Editing a minibinder against a bacterial DUF433 protein

The target is a bacterial protein containing a DUF433 domain. The site considered here consists mostly of loops, with a few helical residues, and mixes charged, polar and hydrophobic side chains.

Target sequence: MEQTRTNQADADSNVATKYAYITRQSGVRGGNPIVVGTRIGVHDVIGLLQNGETVDTIVIQSFPGLTRAQVYECLAYYEDNRGEIDLLVARQMSSGETS

Starting binder, 69 residues: PLSPVARLRRILLLQPDPEEAFRTGRDLYREVRAAGDAAEAREFRRTFRDIMGEDEFRRMVREVLAEEQ

On the target, R29, G37, T38, R39, I40, F63, P64 and G65 lie in loops, while D44, S62 and Q92 lie in helices. All structures and outcomes below are computed predictions, plausible but untested by experiment. Each trial edits the incumbent, the best design so far. Initially this is the starting binder, which cannot be placed reliably on the target.

Trial 1. Should the binder carry L to M at position 14, its predicted affinity will rise. With L14 there is no dependable interface to describe, whereas M14, in the first helix, rests against the target's F63, P64 and G65. Methionine is unbranched and flexible, and may follow this loop more easily than leucine does. The variant becomes the incumbent.

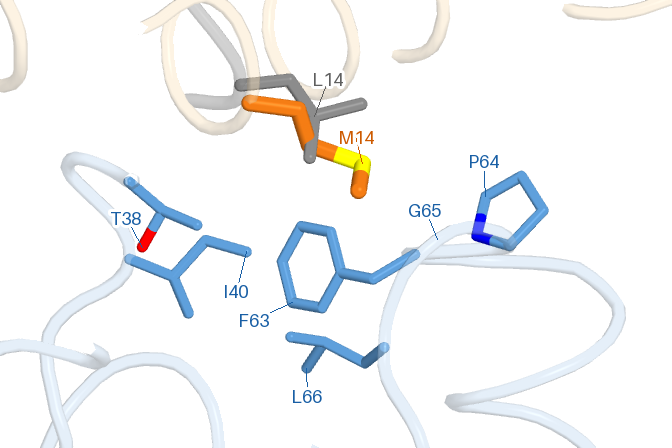
L to M at position 14 near target F63, P64 and G65, with the old side chain gray, the new one orange and target residues blue. Dashes in these pictures mark polar contacts in a single prediction; the text counts only contacts that most of the models share.

Trial 2. As for L to A at position 13, the modelled binder ends up binding far worse. L13, also in the first helix, lies against the target's R39, I40 and F63 and shares a backbone-to-backbone hydrogen bond with R39. With alanine, the binder's placement becomes uncertain. Alanine could make the same backbone bond, so lost hydrophobic bulk is the likely cause. L13 stays.

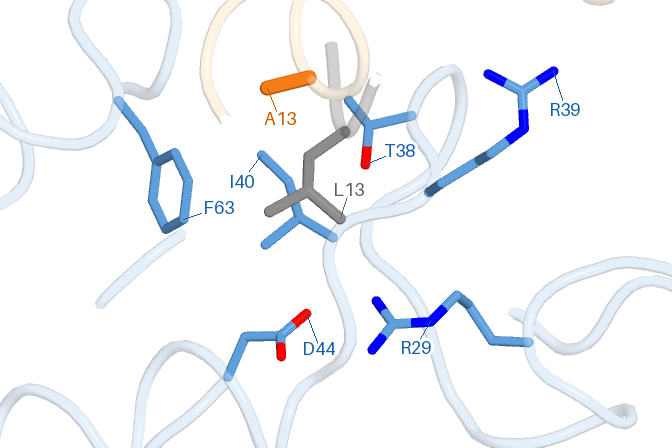
L to A at position 13, overlaid on the earlier pose, with target R39, I40 and F63.

Trial 3. The variant with L to Y at position 13 is predicted to bind better. Y13 keeps leucine's backbone bond and packing partners and also reaches the target's D44. Elsewhere, binder M14 gains contact with target T38, binder R9 loses its salt bridge to D44, and binder R10 loses both its hydrogen bond to the target's Q61 backbone and its packing against P64. An aromatic ring with a polar tip may suit this hydrophobic patch and its charged rim well enough to outweigh those losses. Y13 is carried forward.

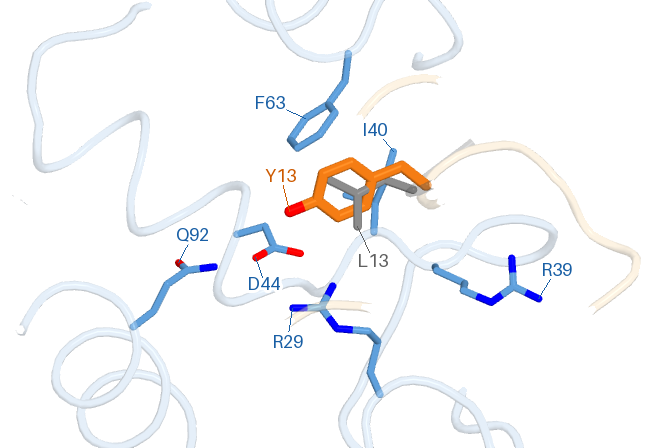
L to Y at position 13 with target R39, I40, D44 and F63.

Trial 4. Should the binder carry R to M at position 9, A to L at position 21 and E to M at position 43, its computed affinity will fall sharply. Beforehand, R9 in the first helix grazes target F63, A21 in the second grazes target R39, and E43 in the third has no lasting contact. The variant has no reliable placement, and no single edit can be blamed. The incumbent stands.

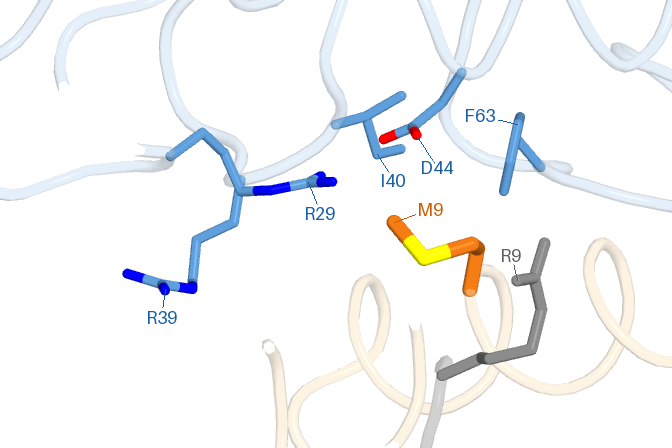
R to M at position 9 with target R39, D44 and F63.

Trial 5. With P to L at position 16, the binder is predicted to end up binding far worse. P16, in the loop after the first helix, brushes the target's G37 and R39, while L16 settles against G37. That small difference does not explain the drop, but proline's rigidity may hold the end of the helix in shape. P16 stays.

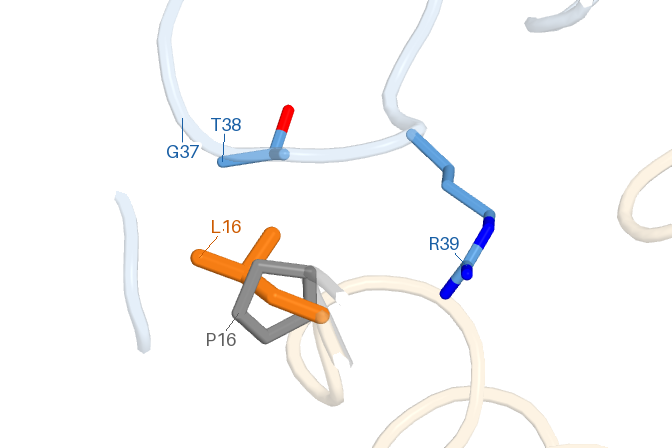
P to L at position 16 with target G37, T38 and R39.

Trial 6. The variant with R to S at position 10 is expected to bind much worse. R10, in the first helix, only skims target P64, and serine makes no persistent contact. The penalty is large for so light a touch, and may partly reflect serine's weaker tendency to form a helix. The edit is dropped.

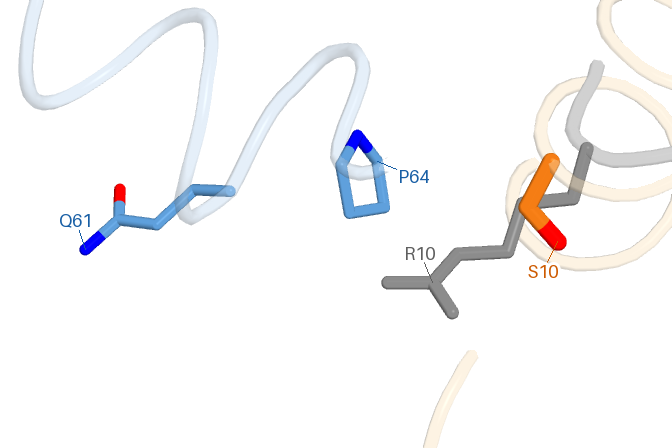
R to S at position 10 with target Q61 and P64.

Trial 7. Should the binder carry A to Q at position 6, Q to E at position 15 and T to L at position 24, its predicted affinity will rise. Positions 6 and 24, in the first and second helices, have no stable target contact before or after. In the loop, E15 keeps the backbone hydrogen bond that Q15 makes with target R39. A negative charge near that arginine might help, but the contacts neither explain the gain nor single out an edit. All three enter the incumbent.

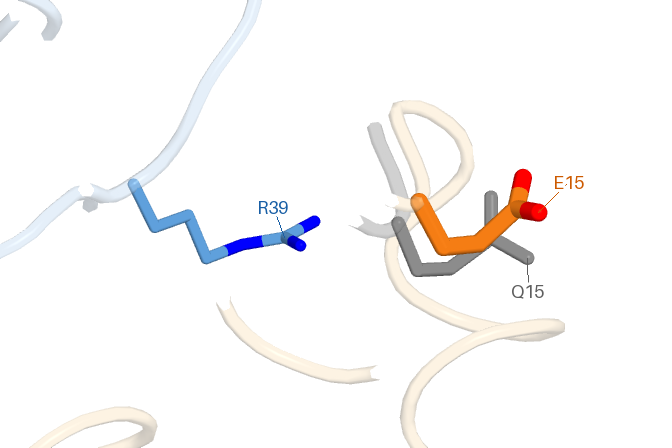
Q to E at position 15 with target R39.

Trial 8. As for R to A at position 9, P to L at position 16 and R to E at position 45, the modelled binder ends up binding far worse. In the incumbent, R9 hydrogen-bonds to the backbone of target S62, P16 brushes target R39, and R45 in the third helix has no regular partner on the target. The variant finds no convincing position. Losing proline is a plausible contributor, given trial 5, but its share is unknown. None is kept.

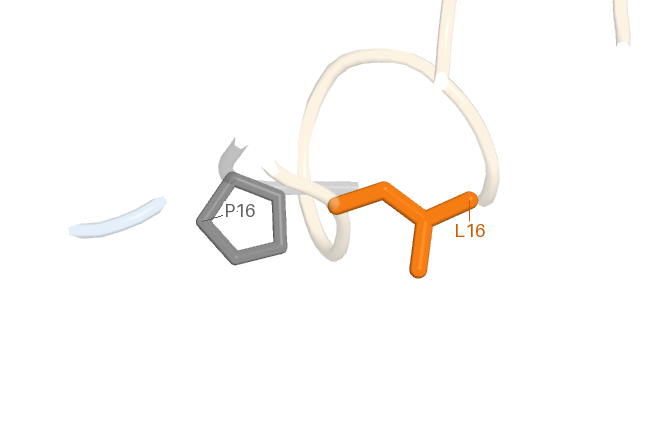
P to L at position 16, overlaid on the earlier pose, with no target residue near enough to draw.

Trial 9. The variant with only P to L at position 16 is predicted to bind worse than the present incumbent. In place of proline's light touch on target R39, leucine lies against G37 and T38 and makes a backbone hydrogen bond to R39. The added contacts apparently fail to repay some other cost, perhaps a looser loop. P16 remains.

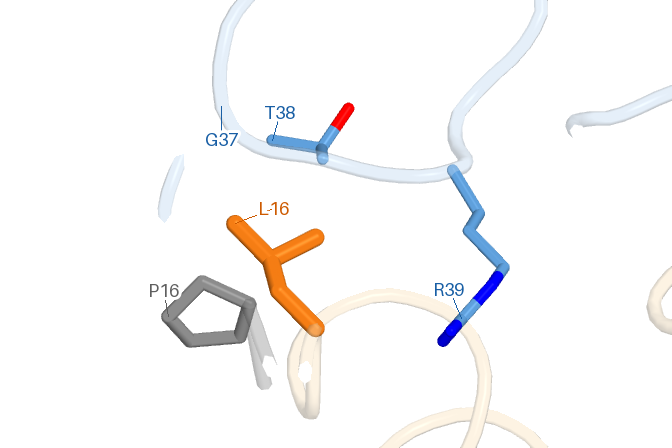
P to L at position 16 beside target G37, T38 and R39.

Trial 10. Should the binder carry L to F at position 8, P to L at position 16 and R to L at position 23, its expected affinity will fall steeply. Neither L8 in the first helix nor R23 in the second engages the target consistently, and P16 just reaches target R39. The variant's docking is uncertain. The proline edit is again suspect, though not isolated, and all three are discarded.

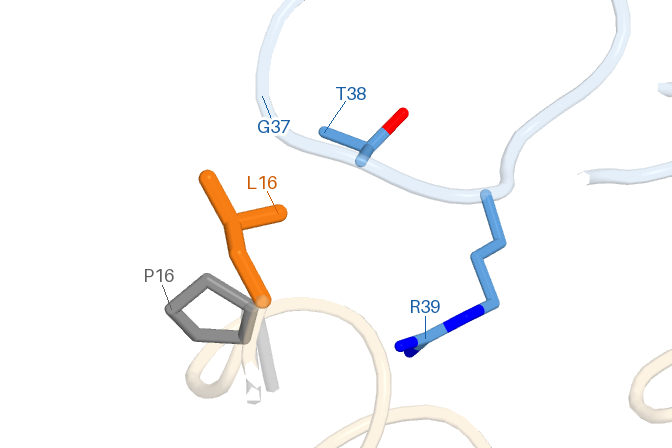
P to L at position 16, overlaid on the earlier pose, with target G37, T38 and R39.

Trial 11. With R to Y at position 9, L to M at position 12 and D to E at position 50, predicted binding ends up far weaker. In the incumbent, R9 bonds to the backbone of target S62, and L12 in the first helix makes a backbone hydrogen bond to target R39. D50, in the third helix, forms a salt bridge with target R29 and a hydrogen bond with Q92, close to the like-charged D44. The variant cannot be placed with confidence. Glutamate's extra length may upset this polar arrangement, although either other edit could be responsible. The incumbent is unchanged.

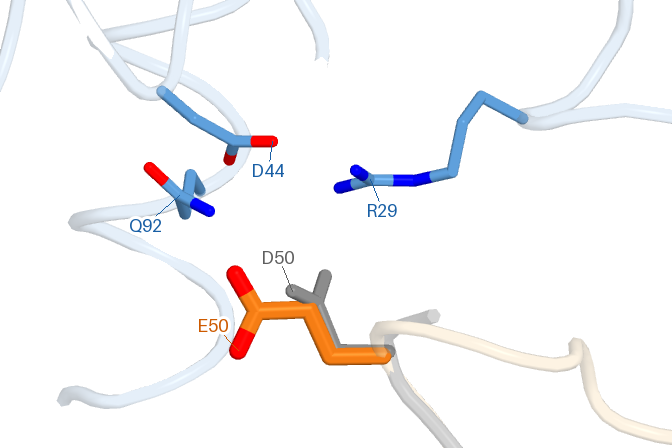
D to E at position 50, overlaid on the earlier pose, with target R29, D44 and Q92.

Trial 12. The variant with R to L at position 23, R to A at position 46 and R to K at position 49 is predicted to bind better. These positions in the second and third helices hold no lasting target contact in either design, so contacts do not explain the gain. Less positive charge might ease the approach to the target's R29 and R39. All three edits are carried forward.

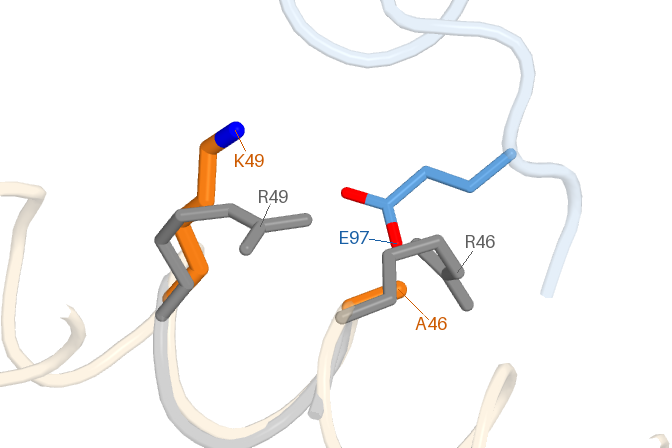
R to A at position 46 and R to K at position 49 with target E97.

Trial 13. Should the binder carry L to R at position 12, E to D at position 15 and A to I at position 46, its computed affinity will drop greatly. L12 and E15 both make backbone hydrogen bonds to target R39, while A46 has no regular contact. No trustworthy complex emerges after the edits. An arginine at position 12 could repel R39, but that effect is not isolated. The edits are set aside.

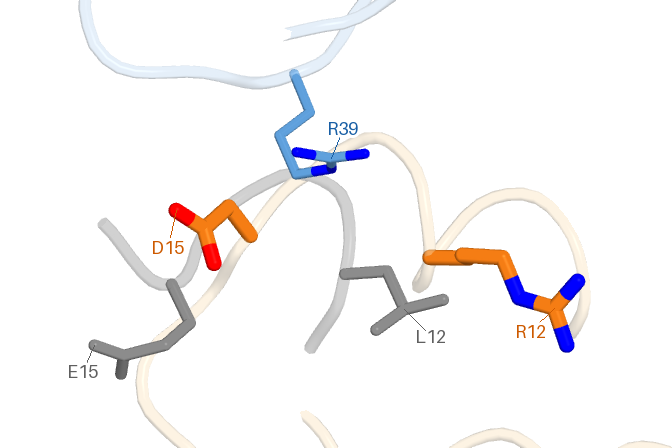
L to R at position 12 and E to D at position 15 with target R39.

Trial 14. As for P to L at position 16 on this incumbent, the modelled binder ends up binding far worse. Proline again only grazes target R39, yet leucine leaves the binder without a reliable placement. This fits a role for proline in shaping the loop, and P16 is retained.

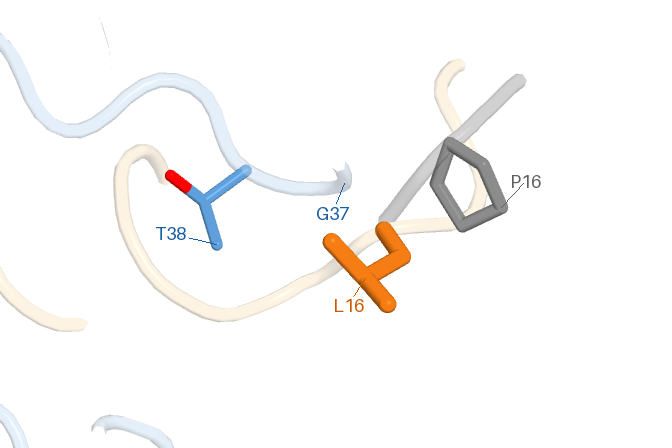
P to L at position 16 with target G37 and T38.

Trial 15. The variant with R to K at position 9 is predicted to bind about as well. R9 lightly touches the target's S62 and F63, whereas lysine has no persistent contact. Those touches seem dispensable, at least while the positive charge remains. The incumbent keeps R9.

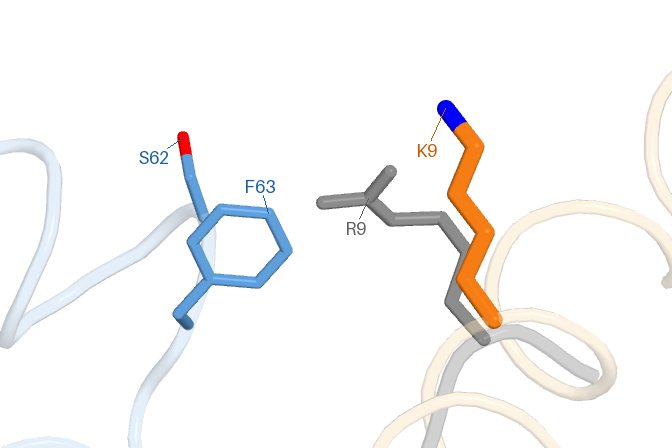
R to K at position 9 with target S62 and F63.

Trial 16. Should the binder carry L to P at position 12, Y to E at position 13 and D to E at position 50, its predicted affinity will fall sharply. Beforehand, L12 and Y13 make backbone bonds to target R39, Y13 covers the patch around I40 and F63, and D50 engages target R29 and Q92. Afterwards the binding position is unresolved. Proline may distort the helix, and glutamate at position 13 trades a ring for a charge near target D44, but the effects cannot be separated. None is adopted.

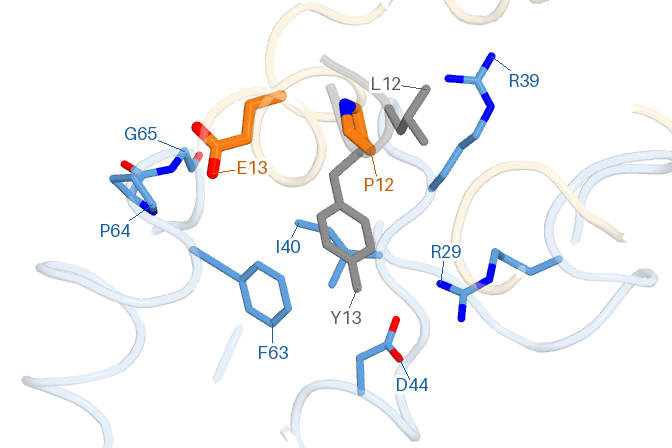
Y to E at position 13 and L to P at position 12, overlaid on the earlier pose, with target R39, I40, D44 and F63.

The best design overall comes from trial 12 and carries Q6, Y13, M14, E15, L23, L24, A46 and K49. It has a confidently modelled interface and is predicted to bind far better than the start.

Final sequence: PLSPVQRLRRILYMEPDPEEAFLLGRDLYREVRAAGDAAEAREFRATFKDIMGEDEFRRMVREVLAEEQ

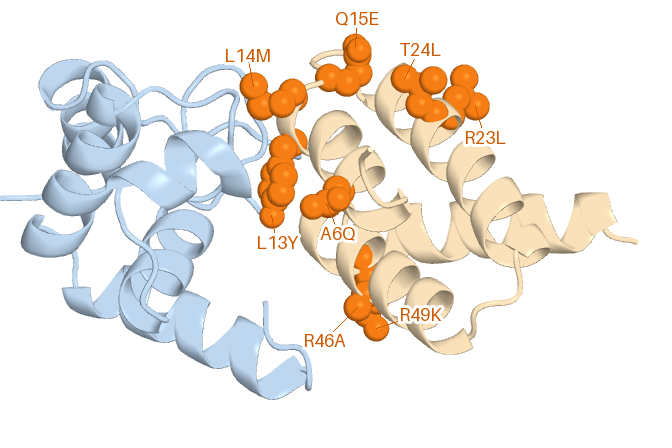
The final complex, with the target pale blue, the binder pale orange and side chains that differ from the start as orange spheres.

The predictions favor a binder that presents the end of its first helix to the target's loops. Position 13 suits a large side chain, tyrosine over leucine, against target R39, I40, D44 and F63. Position 14 suits a flexible hydrophobic methionine against target T38 and G65. Binder positions 12, 13 and 15 hold target R39 through backbone hydrogen bonds, while binder R10 rests on P64. From the third helix, I51 lies against target R39 and the short, acidic D50 meets R29 and Q92, though neither is tested alone.

The predictions disfavor alanine at position 13, serine at position 10 and leucine in place of P16, even where leucine adds contacts. Position 9 tolerates lysine. Edits at positions 12 and 50 warrant caution, and less positive charge away from the interface may help, but both lessons rest only on combined edits.